# Designing an antibody against a Streptomyces protease inhibitor

Our target was the transglutaminase-activating metalloprotease inhibitor from Streptomyces mobaraensis.

Target sequence: SLYAPSALVLTVGQGDKAASAGVQRAVTLNCMPKPSGTHPDARGACDQLRAASGNFAEITKIKSGTACTKEWNPFVVTAEGVWEGQRVKYEHTFANPCEMKAGKGTVFEF

Starting Fv, with heavy (HC) and light (LC) chains each numbered sequentially: VH: QVQLQQSGPRLVRPSQTLSLTCAISGDSISKGIIFWSWIRQSPSRGLEWLGRTLAYGNVLNDYAVSVKSRITVNPDTSRNQFTLQLNSVTPEDTALYYCARFILSDLYFDIWGQGTLVTVSS VL: QSALTQPASVSGSPGQSITISCTGTSSDDGALNFVSWYQQHPDKAPKVLLYEVSKRASGVSSRFSGSKSGNTASLTISGLQAEDQADYHCSSFDGDGYEVFGGGTKLTVL

Here is the predicted structure of the unmutated complex.
């Protein structure tokens, strides 16, 4: 059978923009018909995305009250491909590793 | 500007390994979210996707189920090229082999190599 | 054994419009929102014409158009010209997100 593609490449890199960042890690994530890909916890990542209705901004949102330094040592995460029949091109920059730890969720944990 | 140039032997004997190289000019194998792919074409099966590599941070490879036990695709970032190895070939592997660039966000193969006809026979 | 069915051949005269079909099963409706079309002249590599059903790749003439109805995608070539004589391949994706091609259609310009 054929399937609407639900295939993402997720990346983590050092820098403030994906276009110039040094990519450190990349994984694939497929969520349809079932979780798969090279993501170390594909099922958990797909569950998080489904709970957020595919809204990556909900995943990278750090919770209120998180105490992080104001150091500027940016890390950028990206998602590119297709999610549930919709084109995805998402980029989010964390100001530093503390904020990234707080905001990577399961989706960007790799 | 971006070009894919294929090379490799055109005659391979049964049970041996088919090896092809795709050299990339005008683009970088490790730049961005790009799947560098191998596709073959035969009169009986038409176009058939074989496998791909992504060399972006780390190396990620995917292979078609039909050849997964016999195929390896290797990127070579220092030479800006990638290879296909298909082990234990039979005459059914006779085909015109293409390398191609697939950009995941666009969902099509936009640049193809010139093709290499590989014949598997005694 | 392609999951996509194309007619083996079609023909038309210069100036006519012709349509090449690419049919999945009734469960493939969503997958066919991501059909691409490739033109292949003899002894040449395929060249993308359309993607995502109806979007033209860069430099492709507006004589090439695409549509989809249910489980059938269609490539239409208007104002048929001698250089349109070629093989045409449609493609979509399987459950792992990998490309699946139709069997191909040989277009003859009479």
């Amino acid at each position: 059978s054929l399937y609407a593609p639900s295939a993402l490449v997720l990346t983590v890199g050092q820098g403030d923009k994906a276009a110039s960042a040094g990519v450190q890690r990349a994984v694939t994530l497929n969520c349809m018909p079932k979780p798969s890909g090279t993501h170390p916890d594909a099922r958990g990542a797909c569950d998080q995305l489904r709970a957020a209705s595919g809204n990556f901004a909900e995943i990278t949102k750090i919770k209120s009250g998180t105490a992080c330094t104001k150091e500027w040592n940016p890390f950028v995460v990206t998602a590119e491909g297709v999610w549930e029949g919709q084109r995805v091109k998402y980029e989010h920059t964390f100001a530093n590793p503390c904020e990234m730890k707080a905001g990577k969720g399961t989706v960007f944990e790799f | 500007q971006v070009q894919l140039q294929q090379s490799g032997p055109r005659l391979v004997r049964p049970s041996q390994t088919l090896s092809l190289t795709c050299a990339i000019s005008g683009d970088s194998i490790s730049k961005g979210i790009i799947f560098w792919s191998w596709i073959r074409q035969s009169p009986s099966r038409g176009l058939e996707w074989l496998g791909r590599t992504l060399a972006y941070g780390n190396v990620l490879n995917d292979y078609a189920v039909s050849v997964k036990s016999r195929i390896t695709v290797n990127p070579d970032t220092s030479r800006n090229q990638f290879t296909l190895q298909l082990n234990s070939v039979t005459p059914e592997d006779t085909a015109l082999y293409y390398c191609a660039r697939f950009i995941l966000s666009d969902l099509y193969f936009d640049i193809w190599g010139q093709g290499t006809l590989v014949t598997v026979s005694s | 054994q392609s999951a996509l069915t194309q007619p083996a051949s079609v023909s038309g005269s210069p100036g006519q419009s012709i349509t090449i079909s690419c049919t999945g099963t009734s469960s493939d409706d969503g997958a066919l929102n991501f059909v691409s079309w490739y033109q292949q002249h003899p002894d040449k590599a395929p060249k993308v014409l359309l993607y995502e059903v109806s979007k033209r790749a860069s430099g492709v003439s507006s004589r090439f158009s695409g549509s989809k109805s249910g489980n059938t995608a269609s490539l239409t070539i208007s104002g048929l010209q001698a250089e349109d004589q070629a093989d045409y391949h449609c493609s979509s994706f399987d459950g792992d997100g990998y490309e699946v091609f139709g069997g191909g259609t040989k277009l003859t310009v009479l």

Every structure and binding outcome here came from computation, with nothing measured at the bench.

## Design 1

Let's begin with HC S105->L + LC F34->L. The serine touched target E80 and hydrogen-bonded to R87 through its own backbone; the phenylalanine lay against target P5, V82 and G85.

Predicted binding hardly moved, so the start remained our baseline. HC L105 kept the backbone bond and LC L34 still covered target V82 and G85, perhaps preserving what mattered.

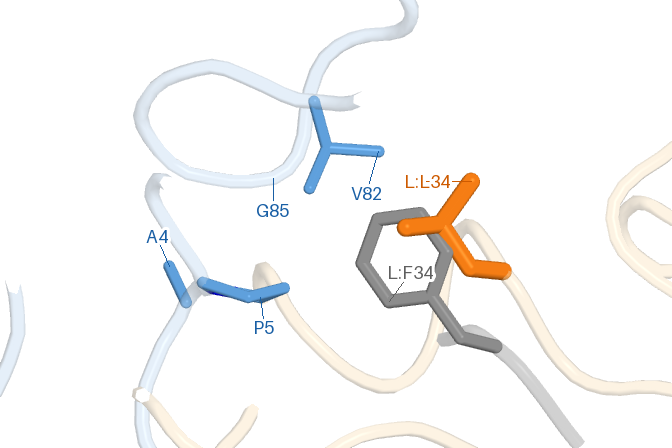
LC F34->L near target P5, V82 and G85, with the old side chain gray, the new orange and the target blue. Only one of the repeated predictions is pictured each time, with dashes for its possible hydrogen bonds; only those that persist from model to model count as bonds in the text.

## Design 2

Next came HC L60->N + HC S105->R + LC A31->G. The leucine rested on target A26, V27 and T38, the serine on E80 and R87, and the alanine on L2 and Y3.

The trio was predicted to boost binding and became the baseline. HC N60 hydrogen-bonded to target T38 and the A26 backbone, and nearby HC D62 bonded to target T28. HC R105 kept the backbone bond, while LC G31 lost contact. Satisfying those polar groups plausibly helped, though no substitution was isolated.

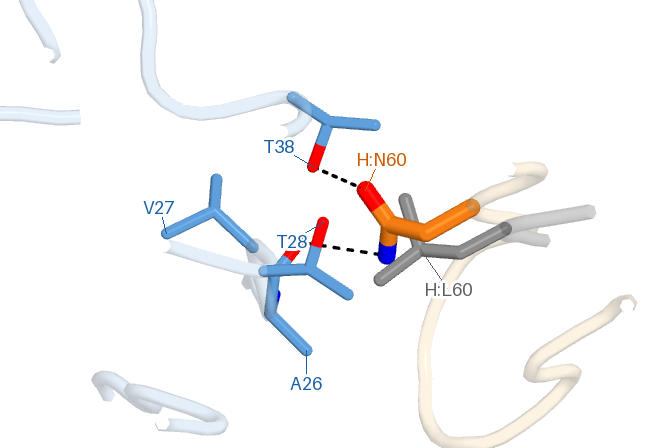
HC L60->N beside target A26, V27, T28 and T38.

## Design 3

Now consider LC E99->W, at a CDR-L3 glutamate with no stable target contact.

It was expected to help, and was carried forward. Yet the tryptophan made no lasting contact either, and LC D96 lost a salt bridge to target K34. The contacts left this gain unexplained.

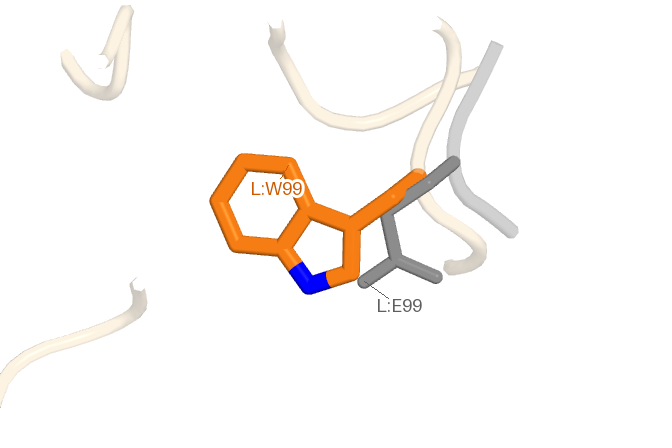
LC E99->W, with no target residue close enough to draw.

## Design 4

In the same loop came LC F93->V + LC G95->Y + LC D96->V. The phenylalanine touched target P5, the glycine grazed Y3, M32 and P33, and the aspartate met P33 and shared a backbone bond with M32.

The prediction was essentially unchanged, and the baseline stood. The tyrosine leaned on target Y3 and P33, but the M32 bond disappeared, possibly an even trade.

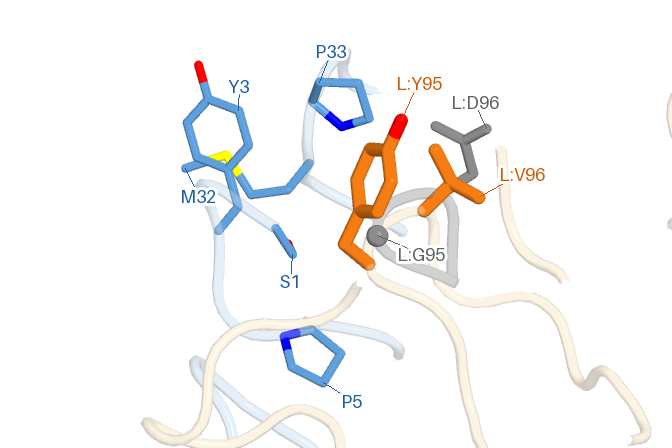
LC G95->Y + LC D96->V near target Y3, M32 and P33.

## Design 5

Take HC F35->L + HC R52->T + LC S26->T. The phenylalanine sat against target V9 and T28; the arginine only brushed T28 and N30, and the serine S1 and L2.

These were predicted to diminish binding and were dropped. None of the replacements held a target contact. Losing the aromatic ring's reach was a likely cause, although its companions could have contributed.

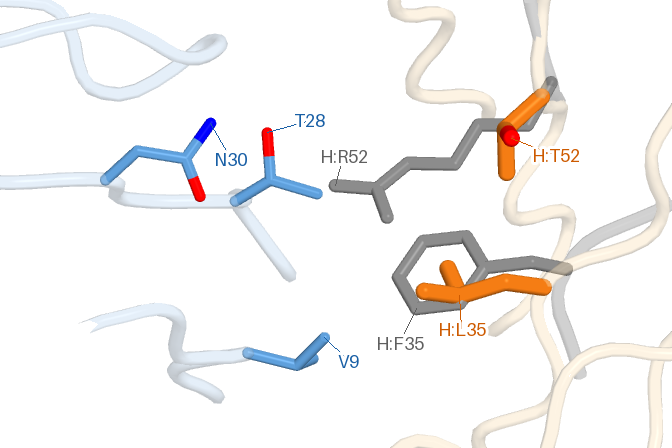
HC F35->L + HC R52->T near target V9, T28 and N30.

## Design 6

What about HC N58->W + LC V100->F? The asparagine touched target R25 and bonded to the A26 backbone; the valine skimmed target L2.

The pair was expected to hurt, so the baseline stayed. The tryptophan reached target R25, V27 and F110 and bonded to the Q24 backbone, while the phenylalanine settled against L2. Perhaps the added surface could not repay the lost A26 bond.

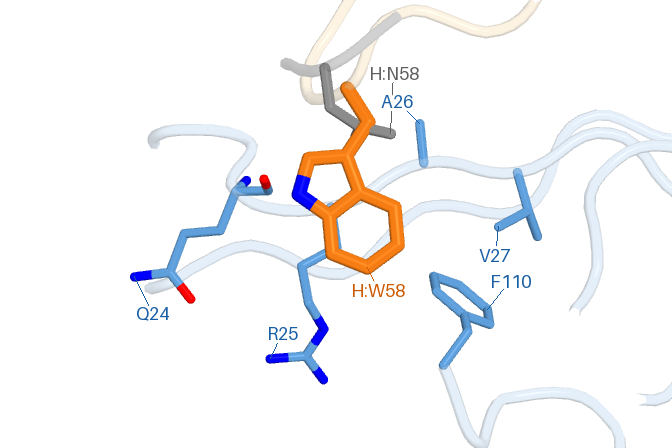
HC N58->W among target Q24, R25, A26, V27 and F110.

## Design 7

In HC Y56->L + HC D106->E, the tyrosine had touched target V23, while the aspartate had no regular partner.

A slight boost in predicted binding made this the baseline. Leucine retained target V23, glutamate just reached R87, and HC I33 picked up target E80. The ring was apparently dispensable, but the source of the gain was unclear.

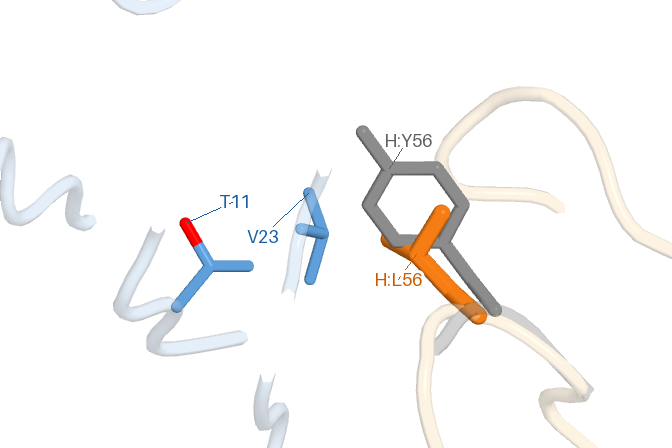
HC Y56->L beside target T11 and V23.

## Design 8

HC N60->L + HC R105->S restored two starting residues. The asparagine had bonded to target A26 and T38, and the arginine's backbone to R87.

Predicted binding diminished sharply, and neither was kept. Leucine covered the same patch without hydrogen bonds, serine scarcely reached target E80 and R87, and HC D62 lost its bond to target T28. That suggested the polar contacts mattered, without telling us which.

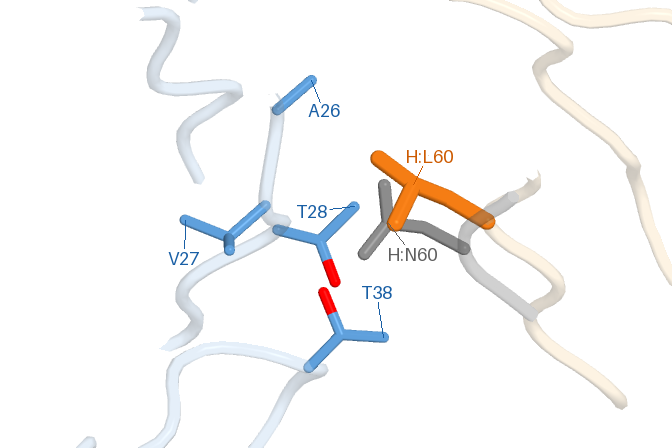
HC N60->L beside target A26, V27, T28 and T38.

## Design 9

HC L107->W changed a CDR-H3 leucine that only grazed target V82 and R87.

Modelled binding stayed level, and the leucine remained. Tryptophan did settle against target P5 and V82, so extra contact here seemed to buy little.

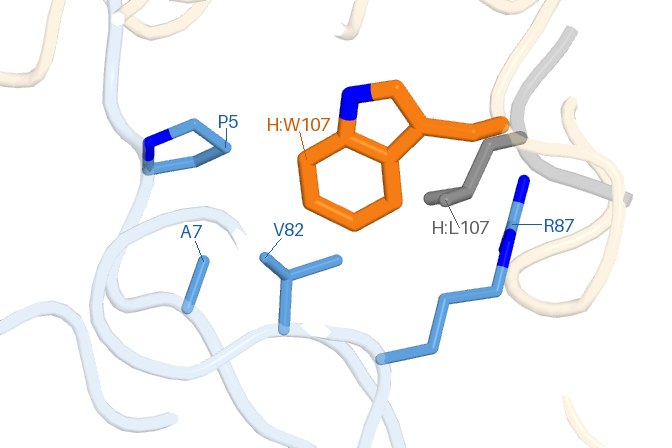
HC L107->W near target P5, V82 and R87.

## Design 10

Then came LC F34->L + LC G97->D. The phenylalanine now touched target P5, V82, G85 and R87; the glycine skimmed A7, N30 and M32.

The pair was expected to help slightly and joined the baseline. Leucine kept target P5 and V82, aspartate found no stable partner, and LC F93 gained target N30. Small neighbouring adjustments may have contributed, since the same leucine had appeared in design 1 without a net gain.

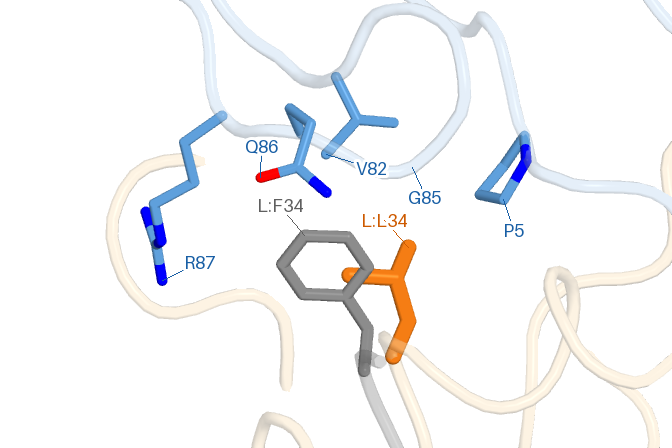
LC F34->L near target P5, V82, G85 and R87.

## Design 11

Consider HC L56->F + HC E106->W + LC G95->T. The leucine touched target V23, the glutamate brushed R87, and the glycine's backbone bonded to N30.

This combination was predicted to diminish binding and was set aside. Phenylalanine added target T11, tryptophan stayed peripheral, and threonine bonded to the M32 backbone instead of N30. LC F93 and LC D96 lost contacts, so a disturbed CDR-L3 was one possible cause.

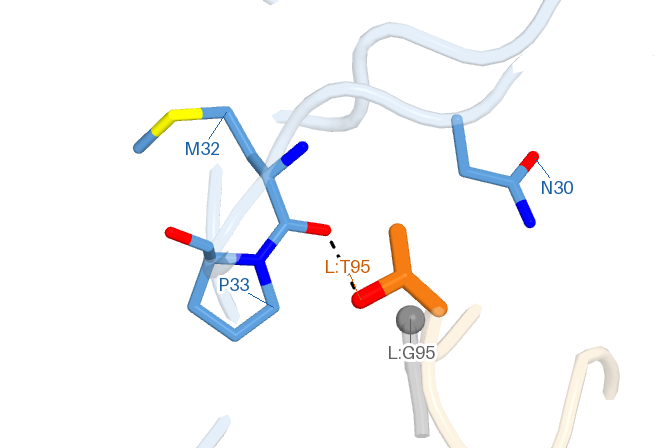
LC G95->T beside target N30, M32 and P33.

## Design 12

With HC N58->D + LC D96->I, we returned to the asparagine at target R25 and A26, and the aspartate against target P33.

The computed result was a tie, leaving the baseline alone. HC D58 kept the target A26 bond and added a salt bridge to R25; isoleucine still met P33. Compared with design 6, this hinted that the backbone bond mattered more than charge.

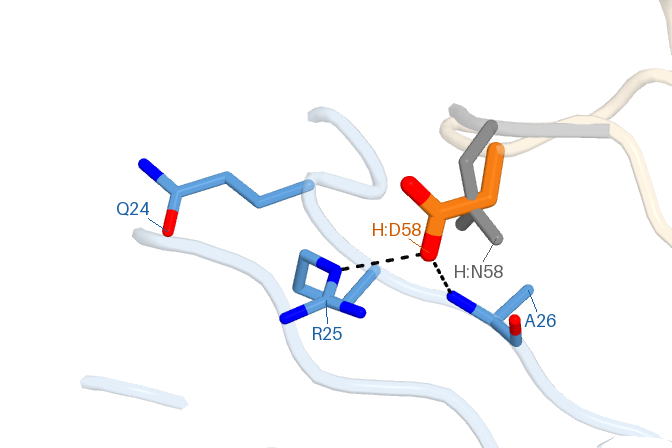
HC N58->D beside target Q24, R25 and A26.

## Design 13

HC G57->W + HC E106->Q replaced a glycine grazing target V23 and Q24 and the glutamate near target R87.

They were expected to hurt and went no further. Tryptophan spread over target V9, T11, V23 and A26, while glutamine stayed peripheral. The antibody shifted, and HC F35 lost target V9 and T28, suggesting that the bulk displaced useful contacts.

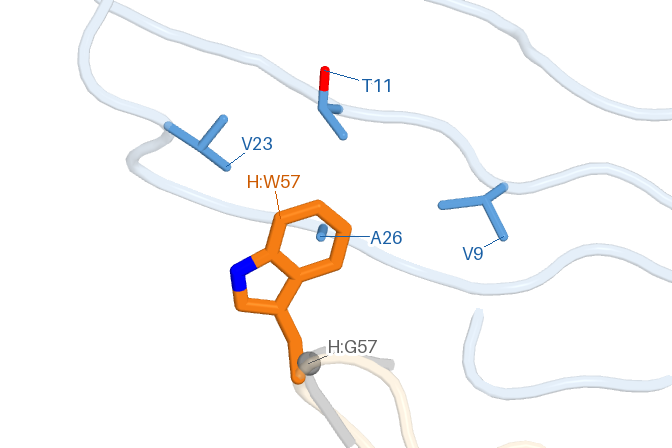
HC G57->W near target V9, T11, V23 and A26, with the old binder overlaid on the new pose.

## Design 14

HC N60->F came alone, replacing the asparagine that bonded to target A26 and T38 and touched V27.

It was predicted to diminish binding greatly, so asparagine stayed. The ring lay across target A26, V27, T28 and T38, the pose moved, and HC N58 and HC D62 lost hydrogen bonds too. This isolated position 60, which seemed to support a whole polar network.

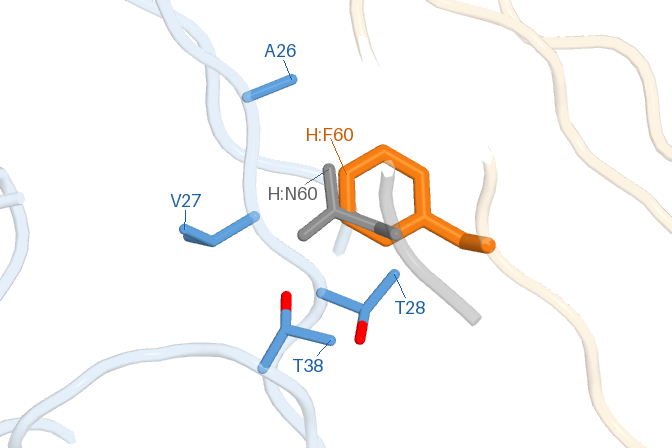
HC N60->F beside target A26, V27, T28 and T38.

## Design 15

In HC R105->N + LC D96->Y, the arginine's backbone had bonded to target R87, and the aspartate had touched target P33.

Expected binding held steady, as did the baseline. Both replacements preserved those contacts, which apparently depended little on the side chain.

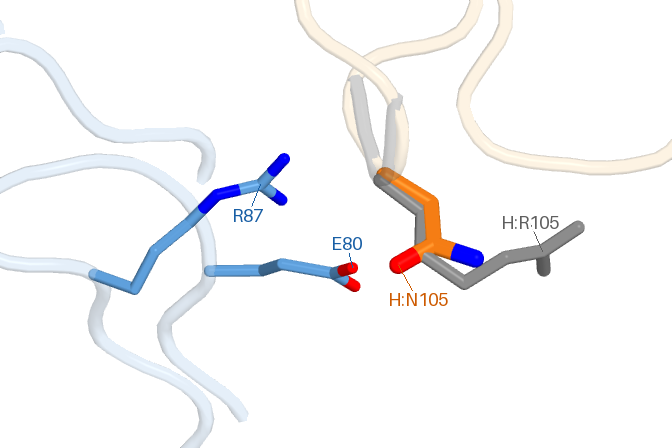
HC R105->N near target E80 and R87.

## Design 16

Now take HC L104->D + HC R105->E + LC G95->Q. The leucine touched target V9, E80 and G81; the other two bonded through their backbones to target R87 and N30, respectively.

Predicted binding was about the same, and nothing was adopted. Both acids sat near the like-charged target E80, but HC E105 formed a salt bridge with target K89, and the glutamine bonded to target M32, K34 and S36. Gains may have offset repulsion.

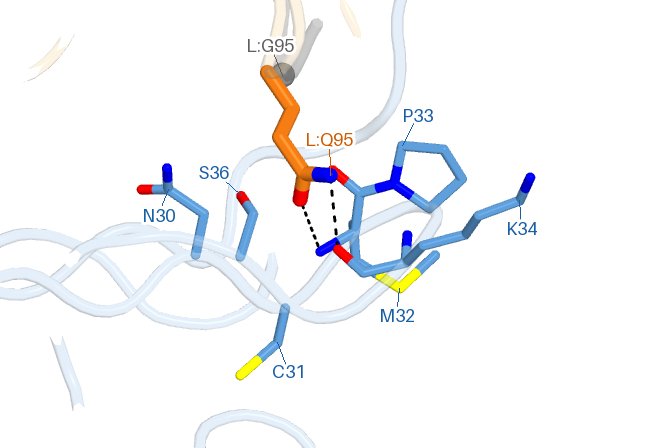
LC G95->Q near target N30, M32, K34 and S36.

## Design 17

HC N60->L + HC E106->S changed the asparagine bonded to target A26 and T38, and the glutamate brushing target R87.

The pair was expected to hurt badly and was discarded. Serine remained peripheral, and leucine again offered contact without hydrogen bonds. With HC R105 retained this time, losing the asparagine looked the likelier cause.

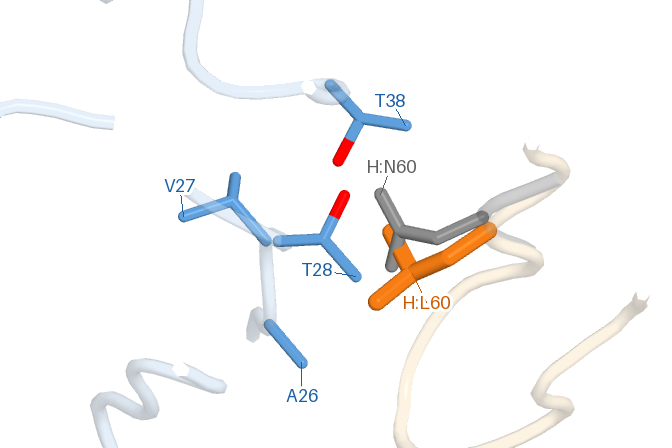
HC N60->L against target A26, V27, T28 and T38.

## What this target wanted

Our best was design 10, carrying the substitutions from designs 2, 3, 7 and 10. It was predicted to bind far better than the start, with a confidently modelled interface.

Final sequence: VH: QVQLQQSGPRLVRPSQTLSLTCAISGDSISKGIIFWSWIRQSPSRGLEWLGRTLALGNVNNDYAVSVKSRITVNPDTSRNQFTLQLNSVTPEDTALYYCARFILRELYFDIWGQGTLVTVSS VL: QSALTQPASVSGSPGQSITISCTGTSSDDGGLNLVSWYQQHPDKAPKVLLYEVSKRASGVSSRFSGSKSGNTASLTISGLQAEDQADYHCSSFDGDDYWVFGGGTKLTVL

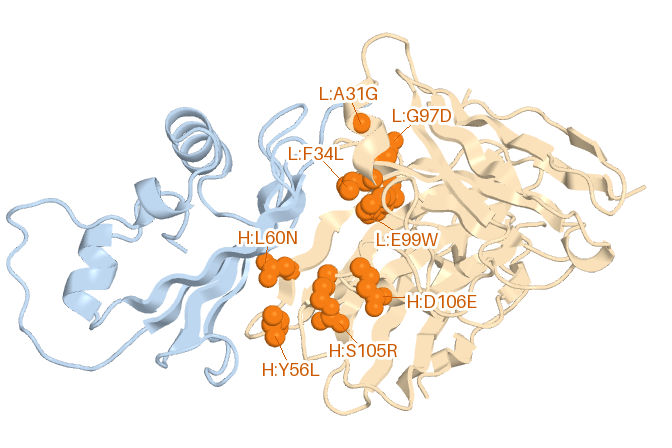
The final complex, with the target pale blue, the binder pale orange and changed side chains as orange spheres.

So what did the predictions favor? Above all, asparagine at HC 60, bonding to target A26 and T38. Beside it, they favored asparagine or aspartate at HC 58, with HC D62 reaching target T28.

Less firmly, they favored an aromatic HC F35 over target V9 and T28. Leucine sufficed at HC 56 against target V23, and at LC 34 against target P5 and V82. Tryptophan at LC 99 was predicted to help without steady contact, while HC 105 and LC 96 tolerated varied side chains.

They argued against hydrophobic replacements at HC 60 and, from paired substitutions only, tryptophan at HC 57 or HC 58. Overall, they favored preserving the hydrogen bonds along the target's A26 to T28 strand over covering more of its surface.